Engineer: How does a small protein cover a site where greasy helix surfaces lie among arginines and lysines? The target is a sigma-70 family RNA polymerase sigma factor from Anaerolineales, and the binder is a 70-residue minibinder.

Target: MPVSEPSRPWQHQKHEQILRKDSPIAFAQLSELALPHLVSFLQQEFPQVEGHDCETAVIDCLLTYHAAPEKYDPEKLTLFAYLRMASRHDLLNALDRNNRRKRPLHSIDEPAIQPQLVSDVTPESDLEELAEWLGSSSRQEILQRFEATLNNMDRQLFLLMLNGVRESEPYAEILHLDTLPAAEQRREVKRAKDRLTKSLSRFAKRQEVDSR

Starting binder: SDDEEEEKLLFLLLFILFGGNPFEMYDFLFGDDDDDFFESDDPSDWPDDVQEFQARFVEIEEELKSLLYR

Co-folded model of the target and the binder:
């Protein structure tokens, strides 16, 4: 539930003004909109992290951008997408130094994209059918339904993936691989993640068929 | 092709699960504890595949929103 994002033309204009130093107030104008947006974004993803830690990561991210705006490539990302990625990265690195392996799990009640009134148009493709089902279901319902297709081990692995855990060690512990060499653990963890991604893909396809 | 449709179905599902957050979607698909891209404060230093995903996400986001809110 981030604070609303300005238009892409506005973001482009602010970047150009900051890059060319054409406006002494452009960074302040960017920061006025970006700060609450980015803090809200981080707080939603990391609800147990103190607000001042989120604010610090966002402020550092904005100052880093301001010091070297030419490093941002507008052909690859919008400015706000770039800043969201950079601020999340900064916060994760700060948490890694302290308690990253104890990172709070995502609440199953995290805001989902709000469904809007679906048009009268009959779905023309499998994607349209899935989109209709997803738009009429809550995130919690979708997750519970997918998790019901998994055994207990795979549910634990999926929860780690859902919460963005990158370290192989928690996965390897669940998979009972902690006595193997680290390189072998990483390969097996990757294989398990790929298996779960495939399970999710089949789940999406199965919902398409069942909604016939 | 079926592989392309299957990929789009997965992306649509991930879009809903992560509220359209490209960082969470990337992490789910490609996150790795040996990935050095998160040690840099500058996303421009990140691997080409991370940057390519971000460019593709912009394209995918527009298509997925069109499907969800048409």

Analyst: It has to bury nonpolar surface while leaving charges with partners or water. All structures and binding effects here are computed predictions, not experimental measurements.

Engineer: What does Phe28Gly/Arg70Tyr do to the binder?

Analyst: Predicted affinity falls, so the start remains the running best. Phe28, in helix 2, rests against target Phe158, Met161 and Leu200; glycine offers only a backbone hydrogen bond to target Lys193. Terminal Tyr70 also gives up a salt bridge to target Glu128. Either loss could contribute.

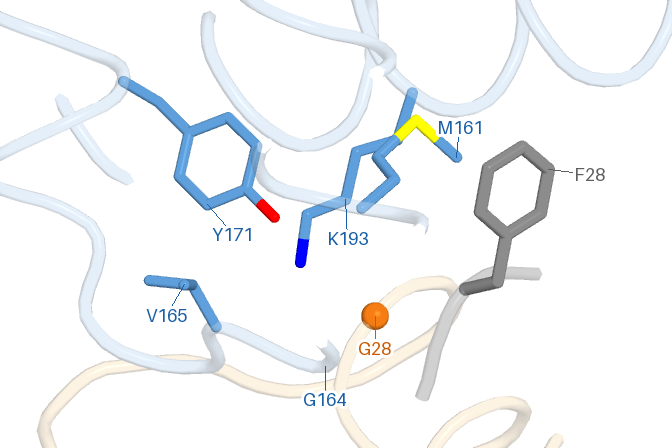
Phe28Gly near target Met161 and Lys193, with the old side chain gray, the new residue orange and target residues blue. Dashes in these pictures mark polar contacts in a single prediction; the discussion ignores those that don't recur across predictions.

Engineer: And Leu13Ala/Pro43Met?

Analyst: Predicted affinity falls sharply. Leu13, in helix 1, had nestled against target Leu200, Phe203 and Ala204, and loop residue Pro43 against target Tyr82 and Ala86. No reliable bound arrangement emerges, so a hydrophobic gap or a loosened loop is only a possible cause.

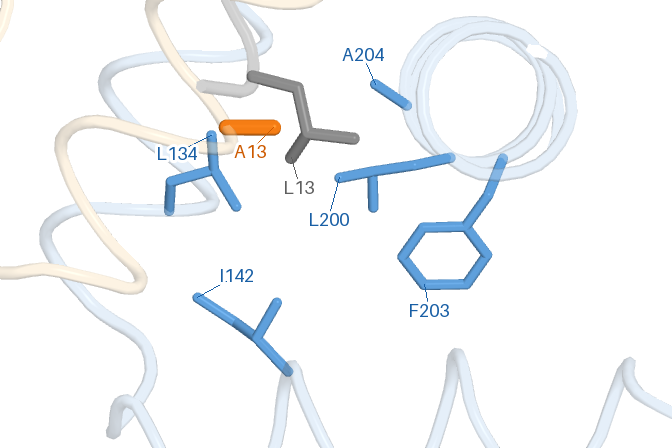
Leu13Ala with target Leu200, Phe203 and Ala204.

Engineer: What about Gln54Phe, in helix 3?

Analyst: Predicted affinity rises, and this becomes the running best. Both side chains touch target Met85, but an aromatic ring probably suits that nonpolar neighbor better than an amide. Binder Glu61 gains a salt bridge to target Arg84, and binder Asp41 a hydrogen bond to target Asn93, although some other loop contacts disappear.

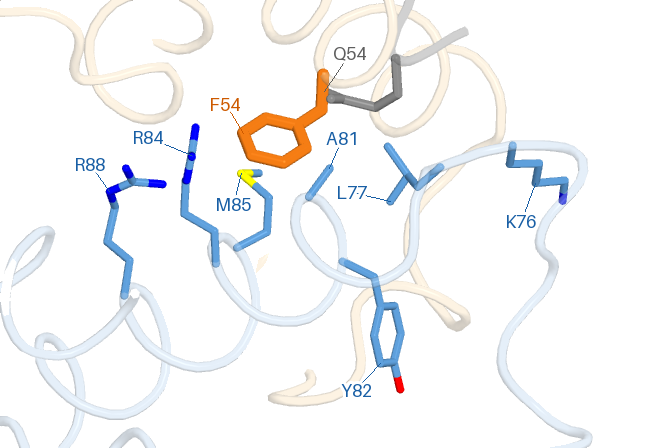
Gln54Phe with target Arg84 and Met85.

Engineer: With Phe54 carried forward, how does Phe23Leu/Gln51Asn fare?

Analyst: It is about level by the score and is not kept. In helix 2, Phe23 lies against target Arg88, His89 and Leu92, whereas leucine just grazes Arg88. The shorter Asn51, in helix 3, nearly loses target Lys76. These contacts appear to have some slack.

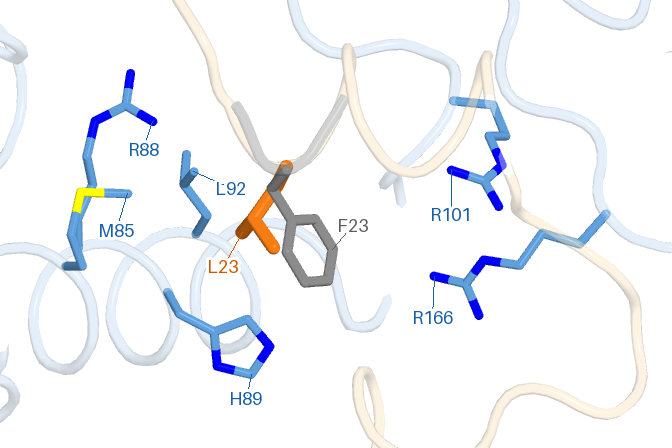
Phe23Leu with target Arg88, His89 and Leu92.

Engineer: What happens with Asp42Tyr, in the long loop?

Analyst: Predicted affinity holds steady, and Asp42 stays. Aspartate pairs with target Lys71 and hydrogen-bonds to Tyr82. Tyrosine instead leans on target Thr64, Ala68 and Lys71 and bonds to the Thr64 backbone, plausibly an even trade.

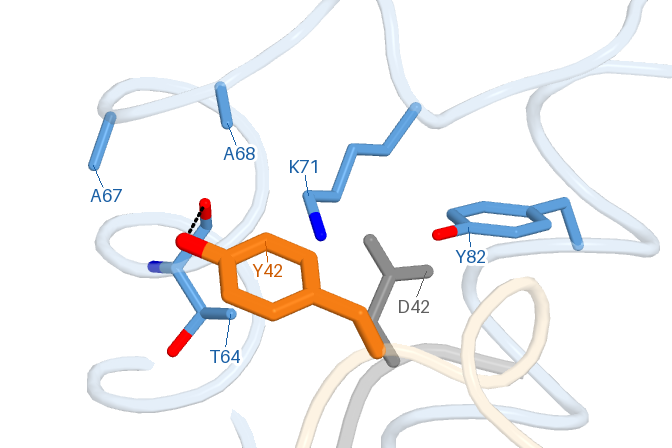
Asp42Tyr with target Thr64, Lys71 and Tyr82.

Engineer: And Glu39Tyr, in the same loop?

Analyst: The design roughly ties with the running best, which stands. Neither side chain has a lasting target contact, which may explain why swapping a charge for a ring matters little.

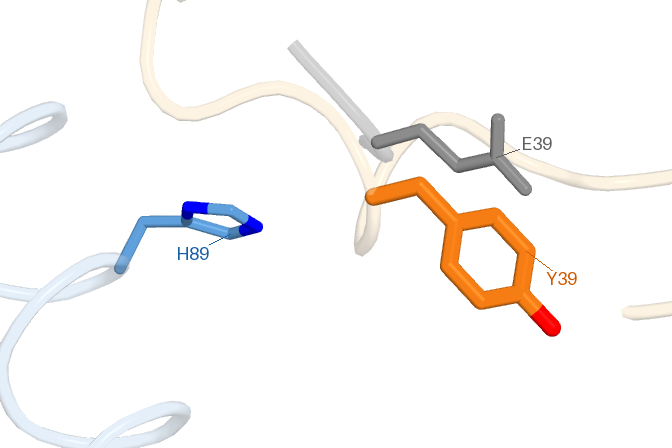
Glu39Tyr with target His89.

Engineer: How about Phe18Met/Asp33His?

Analyst: Predicted affinity is essentially unchanged, and neither is adopted. Methionine preserves helix 1's contact with target Leu162. In the loop, His33 retains the backbone hydrogen bond to target Arg166 and replaces a salt bridge to target Arg186 with a hydrogen bond and packing. Both seem adequate stand-ins.

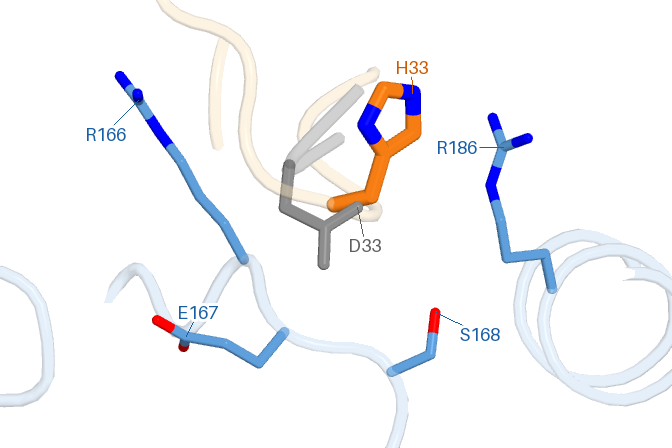
Asp33His with target Arg166 and Arg186.

Engineer: What does the neighboring substitution Asp32Gly do?

Analyst: By the score it is comparable, so the running best stays. Either residue only brushes target Arg166, so there is probably little to lose. Elsewhere, binder Glu24 gains a salt bridge to target Arg103, while binder Asp33 loses its bond to target Ser168.

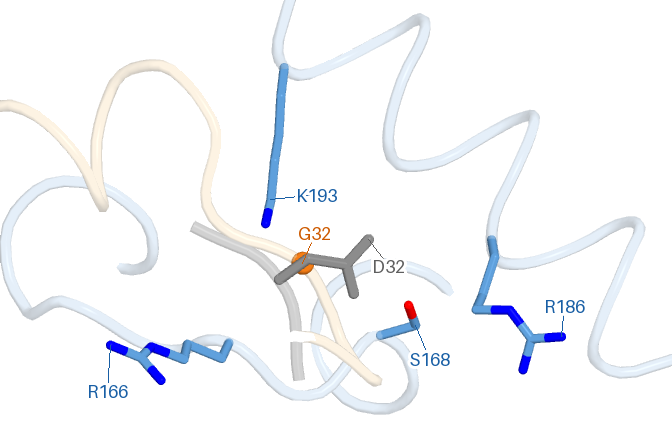
Asp32Gly with target Arg166 and Lys193.

Engineer: And Leu10Ser, in helix 1?

Analyst: That design is inferior by the score. Leucine covers target Leu200 and Ser201, while serine only hydrogen-bonds to Ser201. A polar bond that competes with water probably cannot repay the lost nonpolar burial.

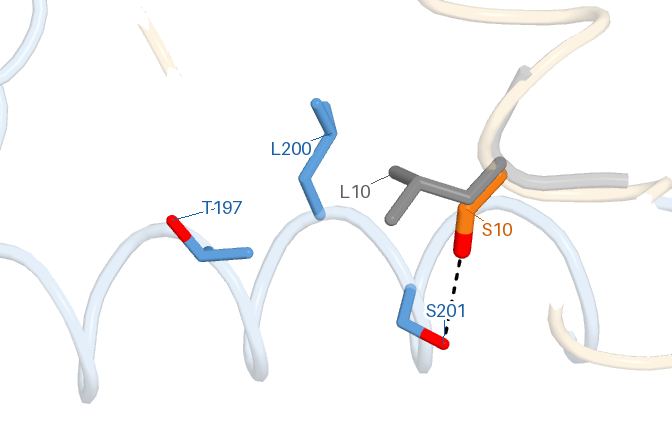
Leu10Ser with target Leu200 and Ser201.

Engineer: What of Gly19Tyr, in the loop after helix 1?

Analyst: Predicted affinity hardly moves, and glycine remains. Gly19 has no persistent partner here, whereas tyrosine reaches target Arg103, Asp109 and Arg139, hydrogen-bonding to Arg139. The contacts do not explain the lack of gain.

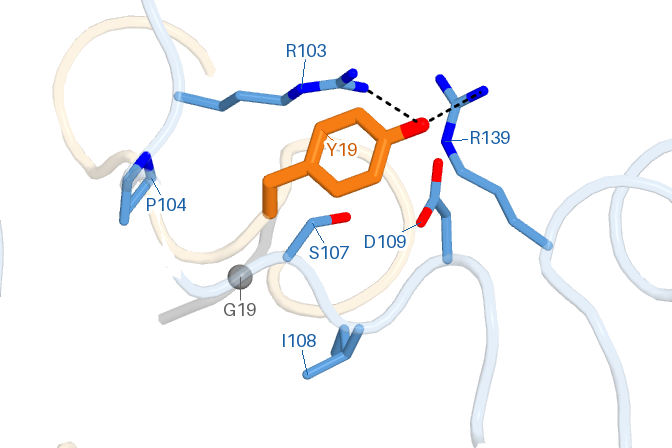
Gly19Tyr with target Arg103, Asp109 and Arg139.

Engineer: How does Leu13Tyr compare?

Analyst: It is about equal by the score and is left behind. Tyrosine keeps target Phe203 and Ala204 and exchanges Leu200 for Leu134 and Ile142 as the binder shifts. This patch apparently accommodates another large, mostly nonpolar side chain.

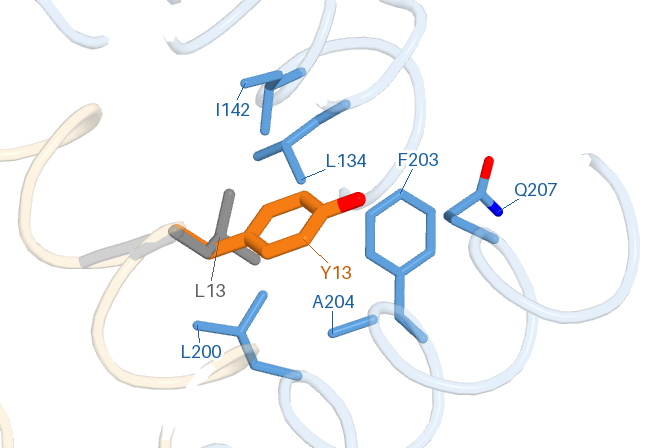
Leu13Tyr with target Leu134, Ile142 and Phe203.

Engineer: And Glu61Asp, in helix 3?

Analyst: Predicted affinity falls. Glutamate forms a salt bridge with target Arg84, but aspartate finds no stable partner, and binder Leu68 loses target Ala131. The charge is the same, so being one methylene shorter is the likely problem.

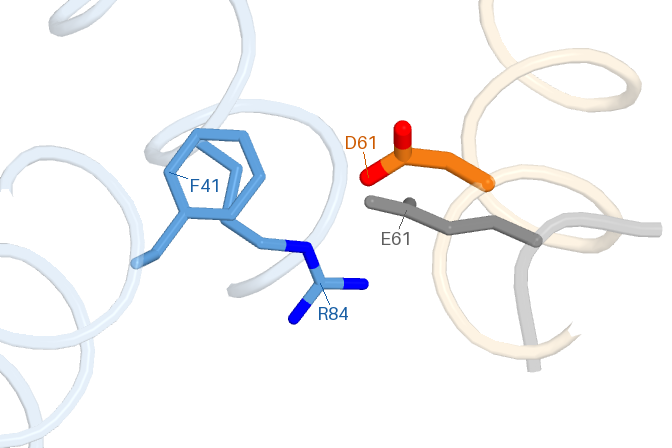
Glu61Asp with target Phe41 and Arg84.

Engineer: What comes of Pro22Ala/Glu59Asp?

Analyst: There is no clear change in predicted affinity, so neither is kept. In helix 2, alanine loses proline's contact with target Arg88. In helix 3, Asp59 still pairs with target Arg8, so this salt bridge survives a shorter acid.

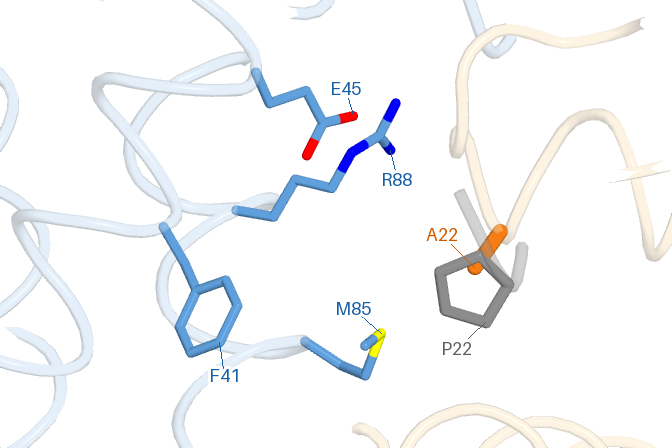
Pro22Ala with target Met85 and Arg88.

Engineer: And Leu9Ala/Leu12Lys, in helix 1?

Analyst: This design is superior by the score and becomes the running best. Both leucines had touched target Leu127 and Leu130, with Leu12 also reaching Ala131 and Leu134. The binder now shifts: Ala9 sits against target Ala204 and Lys205, while Lys12 lies along target Trp133 and pairs with Glu208. Binder Asp2 and Glu5 gain salt bridges to target Lys205, and binder Glu6 switches to target Lys198. The new placement may match charges better, but neither substitution can be credited alone.

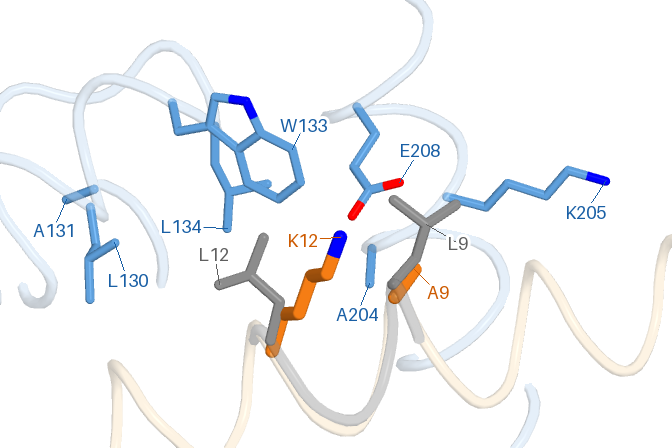
Leu9Ala/Leu12Lys with target Trp133, Ala204, Lys205 and Glu208.

Engineer: Building on that, what does Glu6Trp/Ile16Glu do?

Analyst: Predicted affinity falls steeply, and no dependable complex is modelled. In helix 1, Glu6 had paired with target Lys198, and Ile16 had lain against target Leu130, Ala131, Leu134 and Arg139. Losing a salt bridge or placing a carboxylate among leucines could each be costly.

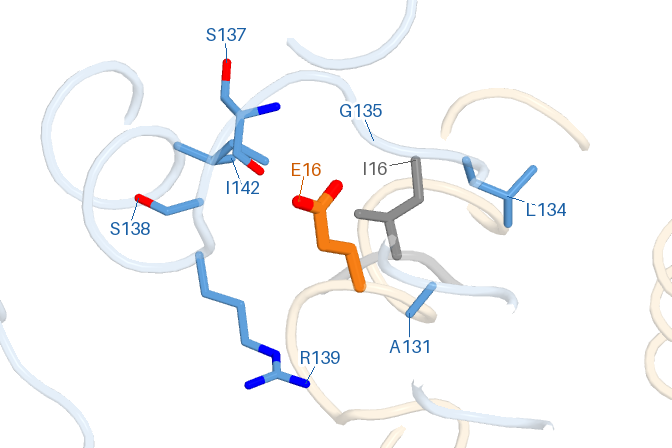
Ile16Glu with target Ala131, Leu134 and Arg139.

Engineer: How about Leu13Lys/Leu67Lys?

Analyst: It is far inferior by the score, with the binder's placement uncertain. Leu13 had been surrounded by target Leu134, Ile142, Leu200, Phe203 and Ala204, while Leu67, in helix 3, met target Trp133. Burying a charge at position 13 is a plausible penalty, though the pair does not isolate it.

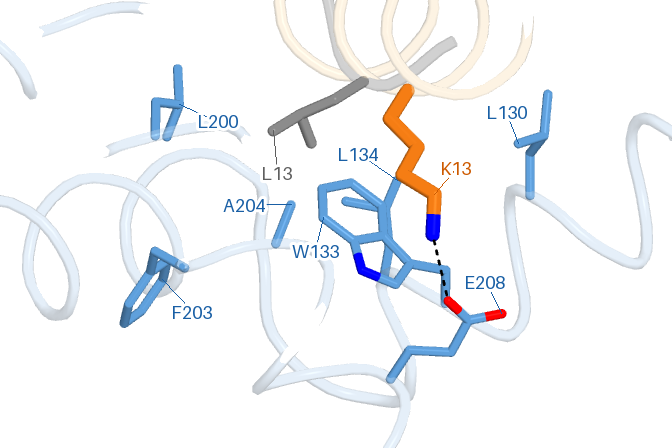
Leu13Lys with target Leu134, Leu200 and Phe203.

Engineer: And Gly20Ser, in the short loop?

Analyst: Predicted affinity falls a long way. Glycine skims target Arg84, Val121 and Thr122, while serine skims Glu45 and Arg88. Binder Phe15 loses target Thr122, and binder Glu5 its bridge to target Lys205. These changes hardly explain so large a fall; the turn may need a backbone shape that glycine adopts more easily.

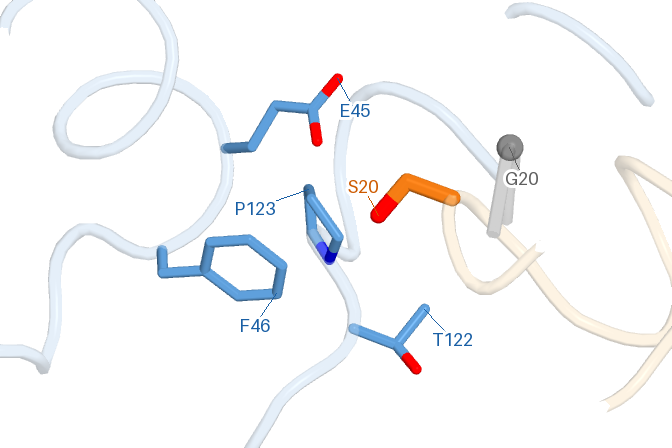
Gly20Ser with target Glu45 and Thr122.

Engineer: Which design is best overall?

Analyst: The one carrying Leu9Ala/Leu12Lys/Gln54Phe. It is far superior to the start by the score, and its interface is predicted with confidence.

Final binder: SDDEEEEKALFKLLFILFGGNPFEMYDFLFGDDDDDFFESDDPSDWPDDVQEFFARFVEIEEELKSLLYR

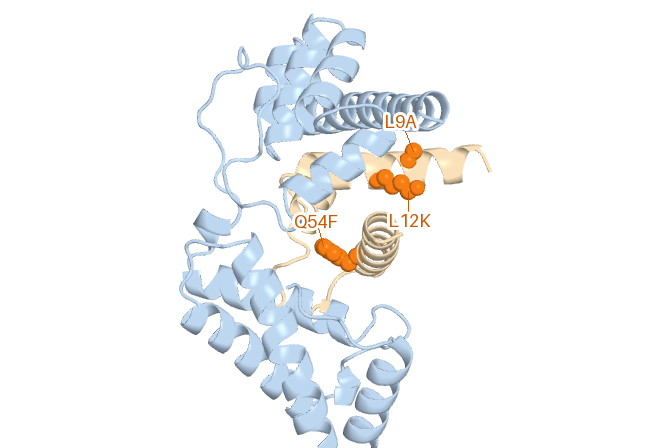
The final complex, with the target pale blue, the binder pale orange and the Leu9Ala/Leu12Lys/Gln54Phe side chains as orange spheres.

Engineer: So what does this target want from a binder?

Analyst: The predictions favor substantial nonpolar side chains at binder positions 10, 13, 16 and 28, covering the surface around target Leu134, Met161 and Leu200, although the losses at 13, 16 and 28 come from paired substitutions. Beside that core they favor small Ala9 together with Lys12, and helix 1 acids facing target lysines. In helix 3 they favor aromatic Phe54 against target Met85 and an acid at 61 long enough to reach target Arg84.

Binder loop positions 19, 32, 33, 39 and 42 tolerate the replacements tried, without predicted gain. The predictions favor keeping Gly20 and avoiding small or charged residues in the hydrophobic core.